Engineer: The target is DNA-directed RNA polymerases I, II, and III subunit RPABC1, from Glomeromycetes.

Target sequence: MSVLLTESSEQEAARLYRVYKTVKRMVADRGYVVAEHEIPADLDAFREKCTDSGVVNREKMMFQVQKRDDPTEQLLVTFPTEKPVGVKYLKTICTRMSETKVTRGIIVYQGNMTAAANKAIQSMNQGDRVPDKAYYEIDSFSEAELLVNITEHQLVPTHIVLTDEEKKTLLKK

Starting minibinder: QNLVKPGDLYILWDYDTGKFYAILDGEVREVKESELEEVLANFLNSSKEKRLEIVYLIRKIIKYYPGQGNILFRIKR

Modelled complex:
């Protein structure tokens, strides 16, 4: 059967290309260096980079970027194949992050994250605010969340990110 | 001061406390997330469906910039 329950390999590649563009734009908007040539220009370029025999290889989608204003701050973006994504995968990714000295990560999952995985992420993220603990900050997004770049939605209000000082100024009475 | 203009509604999300504030014409009021649609209704002449979409988008933008801290949204009439 060319299409089993959800989508063909061609439909999957097109969908994941959209996800890939969105996440590359998001990390650029967060201040990481993403060169224009690192984003496949079209679906064919994405297929050349990220497929094996016409099927997307999510391991080839993985990438690592540096913060523009602090090159020692690096971010690893991963696309696990397992459904659901559990604590075992988190341990694997944290080991890789430790070995490469990367403290920030994004997991783009298909299906679900397990409750245990979500709890583990929350616990690790709280540790970032304790000076003497290992610093891992991991965000998770479903592939569905990243099908569109939310900042390009016509109803999105204009917004800016404030410093702590700017916030304090606004909240003074 | 230079961050806000008179006549527009601003919604501030405070990352440190997880609270929202509505800012309009020099008045600052803490609001619950559940009150955001009502705050928009008092300011905008739009459908409830459209206002609920704006609230949804505010939540998504907050997630888009995690670890960046505070976000100020400008709502124009």
């Amino acid at each position: 059967m060319s299409v089993l329950l959800t989508e063909s390999s061609e439909q999957e590649a097109a969908r994941l290309y959209r996800v890939y563009k969105t996440v590359k734009r998001m990390v650029a908007d967060r201040g990481y260096v993403v060169a224009e040539h690192e984003i496949p220009a079209d679906l064919d370029a994405f297929r050349e980079k990220c497929t094996d025999s016409g099927v997307v290889n999510r391991e080839k989608m993985m990438f690592q970027v540096q913060k523009r204003d602090d090159p020692t701050e690096q971010l690893l973006v991963t696309f696990p194949t397992e459904k659901p994504v559990g604590v075992k995968y988190l341990k694997t990714i944290c080991t890789r992050m430790s070995e490469t000295k990367v403290t920030r990560g994004i997991i783009v999952y298909q299906g679900n994250m397990t409750a245990a995985a979500n709890k583990a992420i929350q616990s690790m993220n709280q540790g970032d605010r304790v000076p003497d603990k290992a610093y891992y900050e991991i965000d998770s997004f479903s592939e569905a969340e990243l099908l569109v770049n939310i900042t390009e939605h016509q109803l999105v209000p204009t917004h800016i990110v404030l410093t702590d000082e700017e916030k304090k100024t606004l909240l003074k009475k | 001061q230079n961050l806000v203009k008179p006549g527009d509604l601003y919604i501030l999300w405070d990352y440190d406390t997880g609270k929202f504030y509505a800012i309009l014409d020099g008045e600052v009021r803490e609001v619950k997330e559940s009150e955001l649609e009502e705050v928009l209704a008092n300011f905008l002449n739009s459908s409830k469906e459209k206002r609920l979409e704006i609230v949804y988008l505010i939540r998504k933008i907050i997630k888009y910039y995690p670890g960046q801290g505070n976000i100020l949204f400008r709502i124009k009439r």

Analyst: Every structure and outcome here is a computed prediction, and none is a measurement.

Engineer: What does Tyr15Lys do in a loop of the binder?

Analyst: It outperforms the starting design in silico and becomes the incumbent. The tyrosine has no stable contact with the target, whereas lysine forms a salt bridge with target Asp164. Binder Asp16 lies near that same aspartate, so the positive charge may also ease their repulsion.

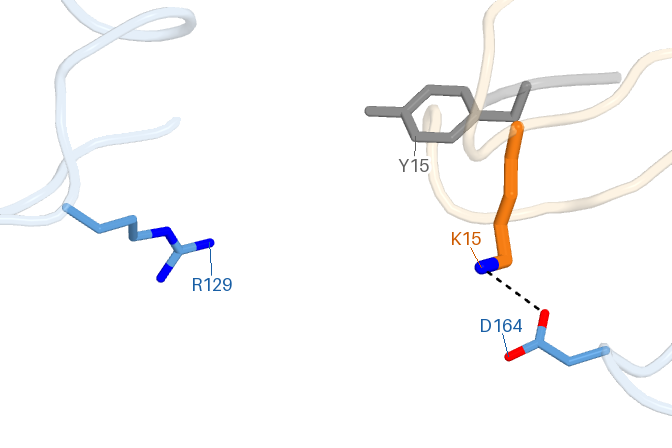
Tyr15Lys beside target Arg129 and Asp164, with the old side chain gray, the new one orange and target residues blue. Only one of the repeated predictions is pictured each time, with dashes for its possible hydrogen bonds; the text follows the consensus of the predictions, so the two can differ.

Engineer: How about Ile54Leu in the second helix, Gly69Val in a loop and Phe73Val in the fourth strand?

Analyst: Together they underperform in silico, so the incumbent stays. Leu54 still meets target Pro157, Val73 still meets Pro157 and His159, and Val69 gains packing against Val161. However, binder Leu57 trades target Ile150 and His153 for Pro157. The helix may sit less well, but no single substitution can be blamed.

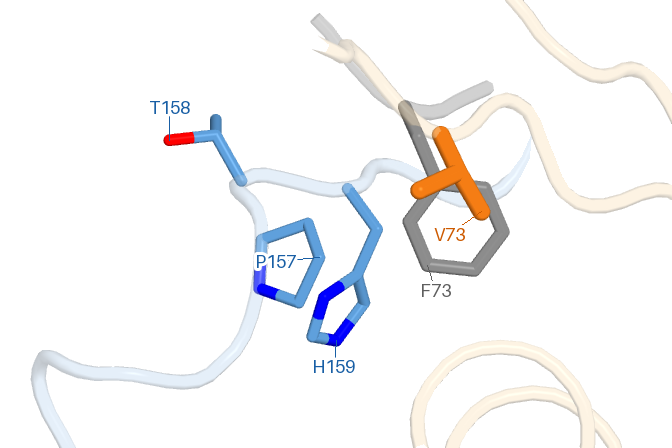
Phe73Val with target Pro157, Thr158 and His159.

Engineer: And Ile58Met, in the second helix?

Analyst: It is predicted to be harmless, with no real gain, and is not kept. Methionine rests against target Pro157, which isoleucine only grazes, while binder Ile71 loses contact with target His159. The changes may offset each other.

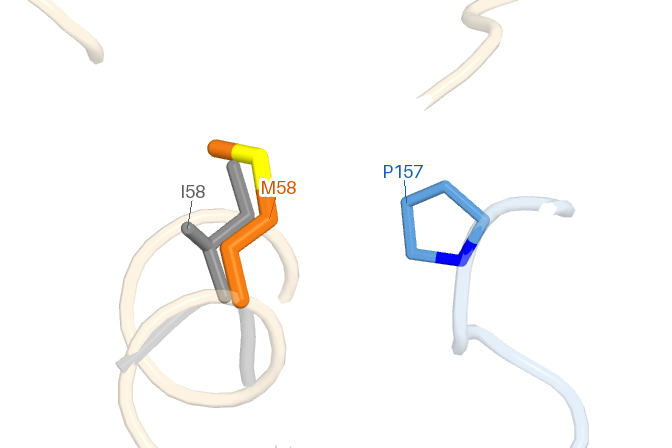
Ile58Met next to target Pro157.

Engineer: What happens with Tyr64Trp, near the end of that helix?

Analyst: The predicted effect is positive, making this the incumbent. Tyrosine lies against target Met26, Asp29, Ile150 and Thr151. Tryptophan gives up a hydrogen bond to Asp29's neighbor in this site, Asn149, but keeps the one to Asp29 and extends its packing to Thr22, Arg25 and Asn149. The larger ring probably fills the space between these target helices more completely.

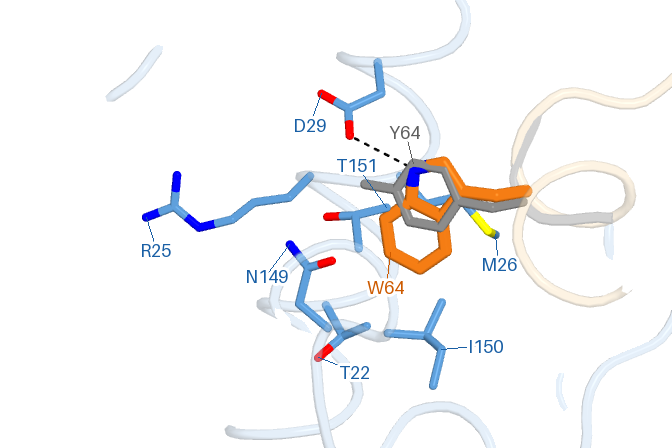
Tyr64Trp among target Thr22, Arg25, Met26, Asp29, Asn149, Ile150 and Thr151.

Engineer: Suppose the candidate combines Lys50Arg in the same helix, Trp64Tyr, and Asn70Ser in the following loop.

Analyst: That is predicted to be harmful and is dropped. Arg50 hardly reaches target Leu155, where lysine packs, and Ser70 loses a hydrogen bond to target Asp164. Tyr64 no longer covers target Thr22 and Arg25. The previous comparison makes this reversal a likely contributor.

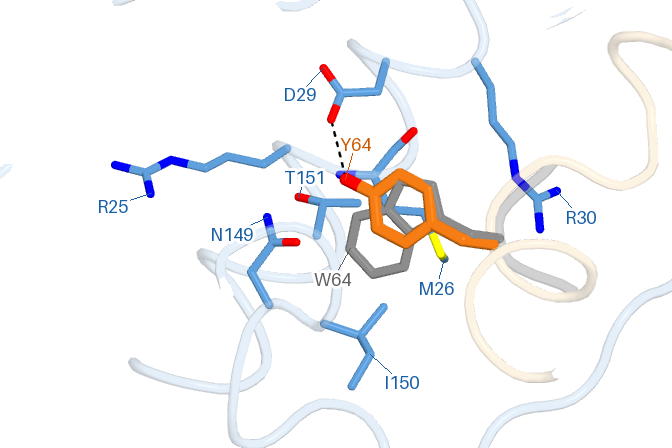
Trp64Tyr with target Arg25, Met26, Asp29, Arg30, Asn149, Ile150 and Thr151.

Engineer: What about Asn70Ser alone?

Analyst: It is predicted to be tolerated, leaving the incumbent in place. Serine loses the bond to target Asp164 but preserves the main-chain pairing with Leu162 and packs against Leu162 and Lys167. The asparagine side chain seems dispensable, which points to positions 50 and 64 for the preceding decline.

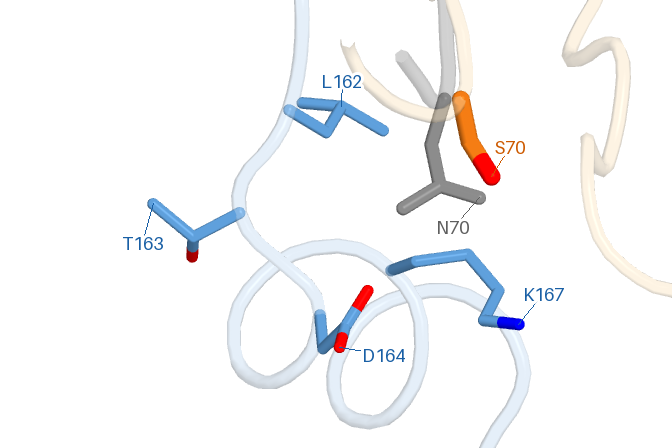
Asn70Ser beside target Leu162, Thr163, Asp164 and Lys167.

Engineer: How does Gln68Glu fare in that loop?

Analyst: The predicted effect is neutral, so it is not adopted. Glutamine only brushes the target. Glutamate forms salt bridges with target Lys67 and Arg104 but also approaches Glu73, and that repulsion may cancel the attraction.

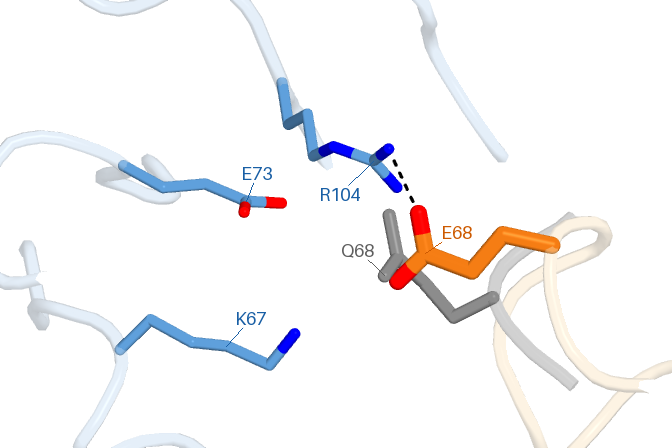
Gln68Glu with target Lys67, Glu73 and Arg104.

Engineer: What comes of Leu3Phe near the amino terminus, Trp64His, and Arg74Lys in the fourth strand?

Analyst: The candidate underperforms badly in silico and is discarded. Phe3 loses target Leu170, while Lys74 retains the backbone bond to target Thr158. His64 keeps its hydrogen bonds, but its packing shrinks to target Met26 and Thr151. That fits a preference for a large ring here, although histidine's share of the damage is not isolated.

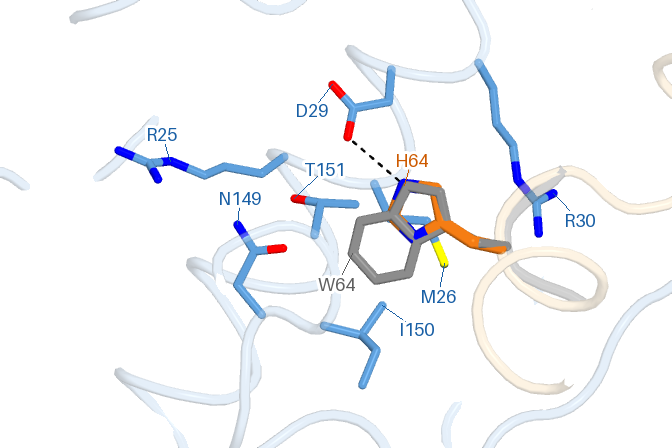
Trp64His with target Arg25, Met26, Asp29, Arg30, Asn149, Ile150 and Thr151.

Engineer: And Ile54Leu with Lys63Leu, both in the second helix, plus Gly69Ser?

Analyst: This set is predicted to be severely damaging, and the incumbent holds. Positions 54 and 69 contact the target much as before. Leu63, however, forfeits lysine's salt bridge to target Glu145, its hydrogen bond to the Ser140 backbone and its packing on Phe141. That is the most visible loss, but Ile54Leu also appears in an earlier unfavorable combination and may contribute.

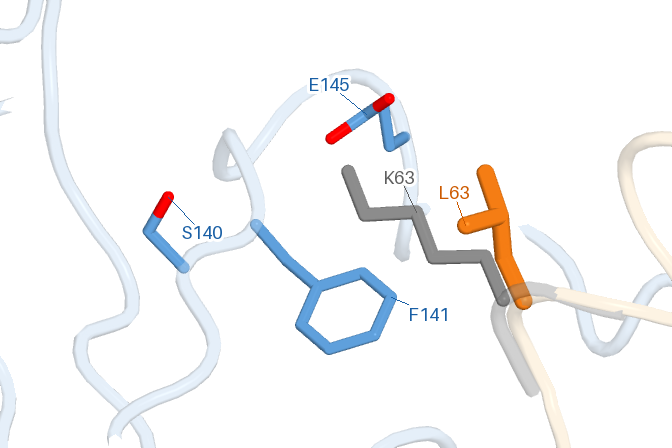
Lys63Leu near target Ser140, Phe141 and Glu145.

Engineer: What does Leu3Trp do by itself?

Analyst: It performs on a par with the incumbent in silico and is not retained. Leucine touches target Leu162, Glu166 and Leu170, whereas tryptophan lies along Thr158, His159 and Ile160. It appears to exchange one patch for a comparable one.

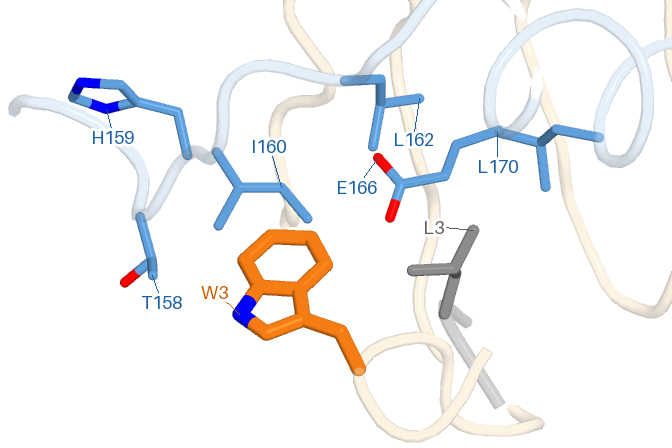
Leu3Trp with target Thr158, His159, Ile160, Leu162, Glu166 and Leu170.

Engineer: How about Ile61Ser, within the second helix?

Analyst: The predicted effect is strongly negative, so isoleucine stays. It nestles against target Thr151, Val156 and His159, while serine leaves Thr151 and scarcely reaches the others. Binder Tyr65 also loses target Val161. A small polar side chain probably leaves a gap where the helix needs nonpolar bulk.

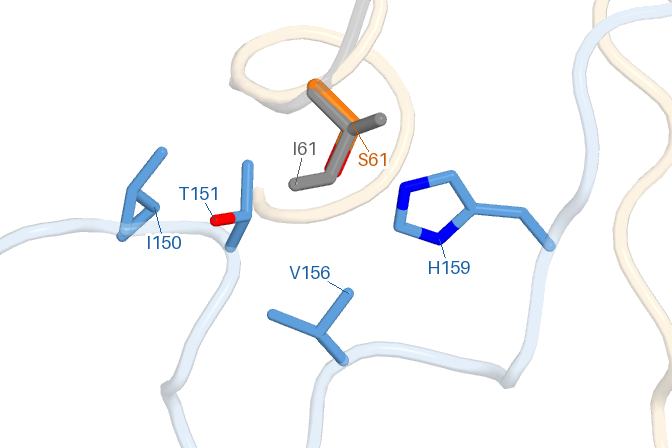
Ile61Ser with target Ile150, Thr151, Val156 and His159.

Engineer: What follows from Leu12Tyr in the first strand?

Analyst: It is predicted to be tolerated without benefit, and is set aside. Tyrosine keeps target Leu171 and adds Leu162 and Leu170. Meanwhile binder Tyr21 loses Leu171, Asp14 stops packing on target Lys167, and the Lys15 salt bridge disappears. The extra bulk seems to gain contacts at its neighbors' expense.

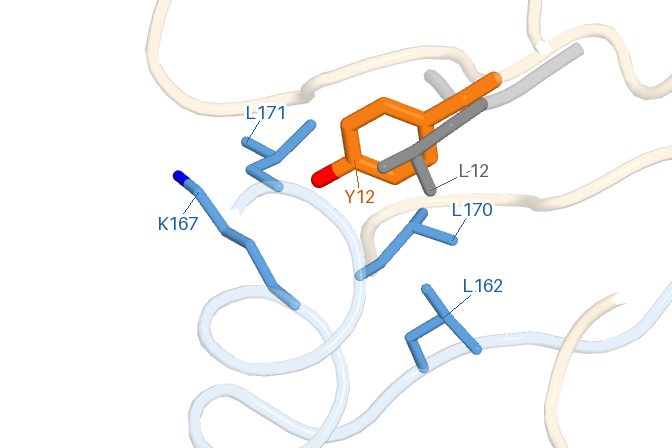
Leu12Tyr beside target Leu162, Lys167, Leu170 and Leu171.

Engineer: Consider Lys60Arg in the second helix, Gln68Met, and Ile75Thr in the fourth strand.

Analyst: The combination is predicted to be harmful and is not kept. Arg60 replaces the salt bridge to target Glu145 with packing and a hydrogen bond to its backbone. Met68 settles against target Asp29 and Arg30, and Thr75 still touches Pro157. The lost charge pair or the more polar residue beside the proline could be responsible.

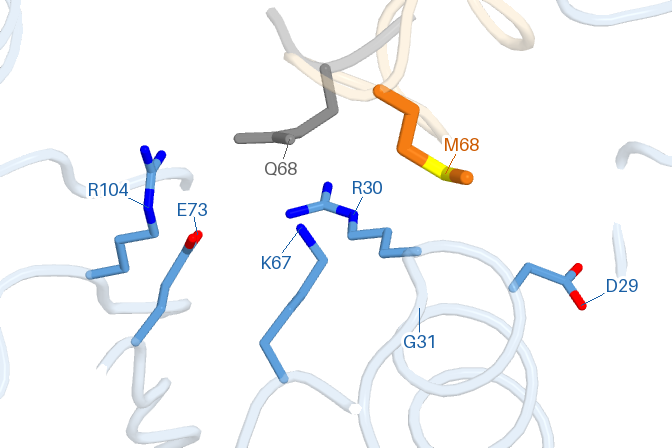
Gln68Met with target Asp29, Arg30, Gly31, Lys67, Glu73 and Arg104.

Engineer: What if Glu53Met, in the second helix, joins Gln68Glu and Asn70Ser?

Analyst: That is predicted to be advantageous, and all three enter the incumbent. Met53 drops a hydrogen bond to target His153 but stays against Leu155, a surface that may suit a nonpolar partner. Glu68 pairs with target Lys67 and leans on Arg30, and Ser70 behaves as before. Each loop substitution is neutral alone, so the gain could come from methionine or from the combination.

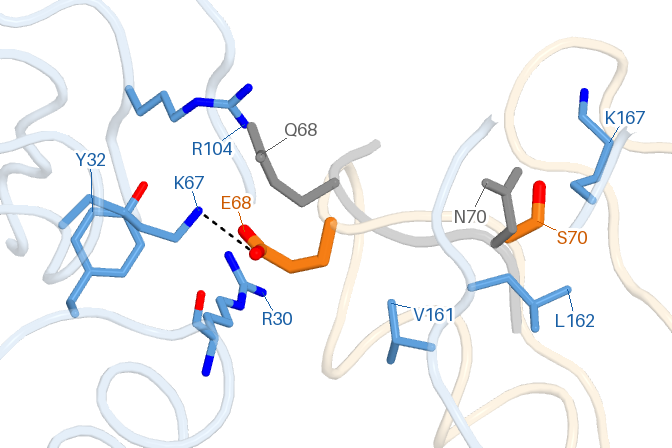
Asn70Ser and Gln68Glu with target Arg30, Tyr32, Lys67, Arg104, Val161, Leu162 and Lys167.

Engineer: And Ile75Phe?

Analyst: It is predicted to be harmless but no improvement, so isoleucine remains. Both side chains rest on target Pro157, and the ring finds no additional partner.

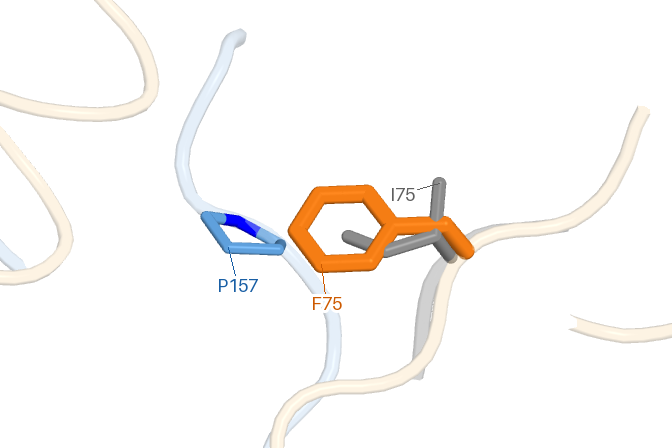
Ile75Phe against target Pro157.

Engineer: What about Glu27Asp in the third strand, Pro66Ser just after the second helix, and Arg74Gln?

Analyst: This candidate outperforms the incumbent in silico and replaces it. Position 27 has no lasting target contact either way, and Gln74 keeps the backbone bond to target Thr158. Ser66 gives up proline's packing on target Arg30, but hydrogen-bonds to Asp139 and, through its backbone, to Arg104. Binder Glu68 also gains a salt bridge with Arg104. This polar network is a plausible cause, though serine is not tested alone.

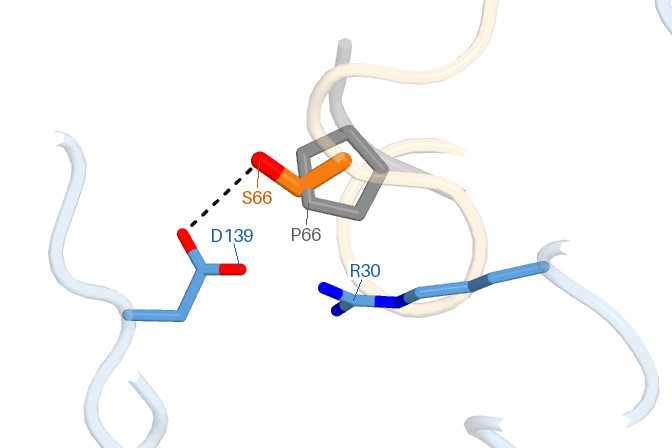
Pro66Ser near target Arg30 and Asp139.

Engineer: Which design is best overall?

Analyst: That last incumbent, which far outperforms the start in silico and has a confidently predicted interface. It carries Tyr15Lys, Glu27Asp, Glu53Met, Tyr64Trp, Pro66Ser, Gln68Glu, Asn70Ser and Arg74Gln.

Its sequence: QNLVKPGDLYILWDKDTGKFYAILDGDVREVKESELEEVLANFLNSSKEKRLMIVYLIRKIIKWYSGEGSILFQIKR

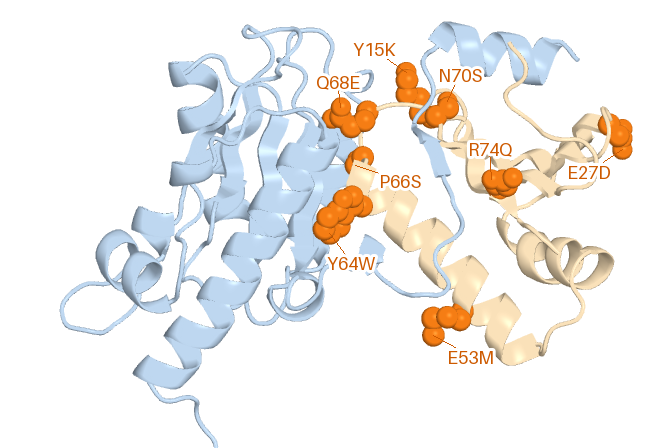
The whole final complex, with the target pale blue, the binder pale orange and side chains that differ from the start as orange spheres.

Engineer: So what does this target want from a binder?

Analyst: The predictions favor a helix anchored by nonpolar bulk. The clearest evidence is for binder Ile61 against target Thr151, Val156 and His159, and for Trp64 spanning the site around target Met26 and Ile150. Binder Met53, Ile54 and Leu57 extend that face over target Leu155 to Pro157. Alongside it, binder positions 70, 72 and 74 pair with the target's backbone at Leu162, Ile160 and Thr158, and side chains at 70 and 74 can vary.

Around this core, the predictions favor lysine at 15 near target Asp164. Less certainly, they favor lysines at 60 and 63 facing target Glu145, and Ser66 with Glu68 near target Asp139, Arg104 and Lys67.

They argue against a small polar residue at 61, a smaller ring at 64 and, more tentatively, losing either lysine beside target Glu145. Larger side chains at 3, 12 or 75 bring no predicted gain, so an added contact is worth judging together with whatever it displaces.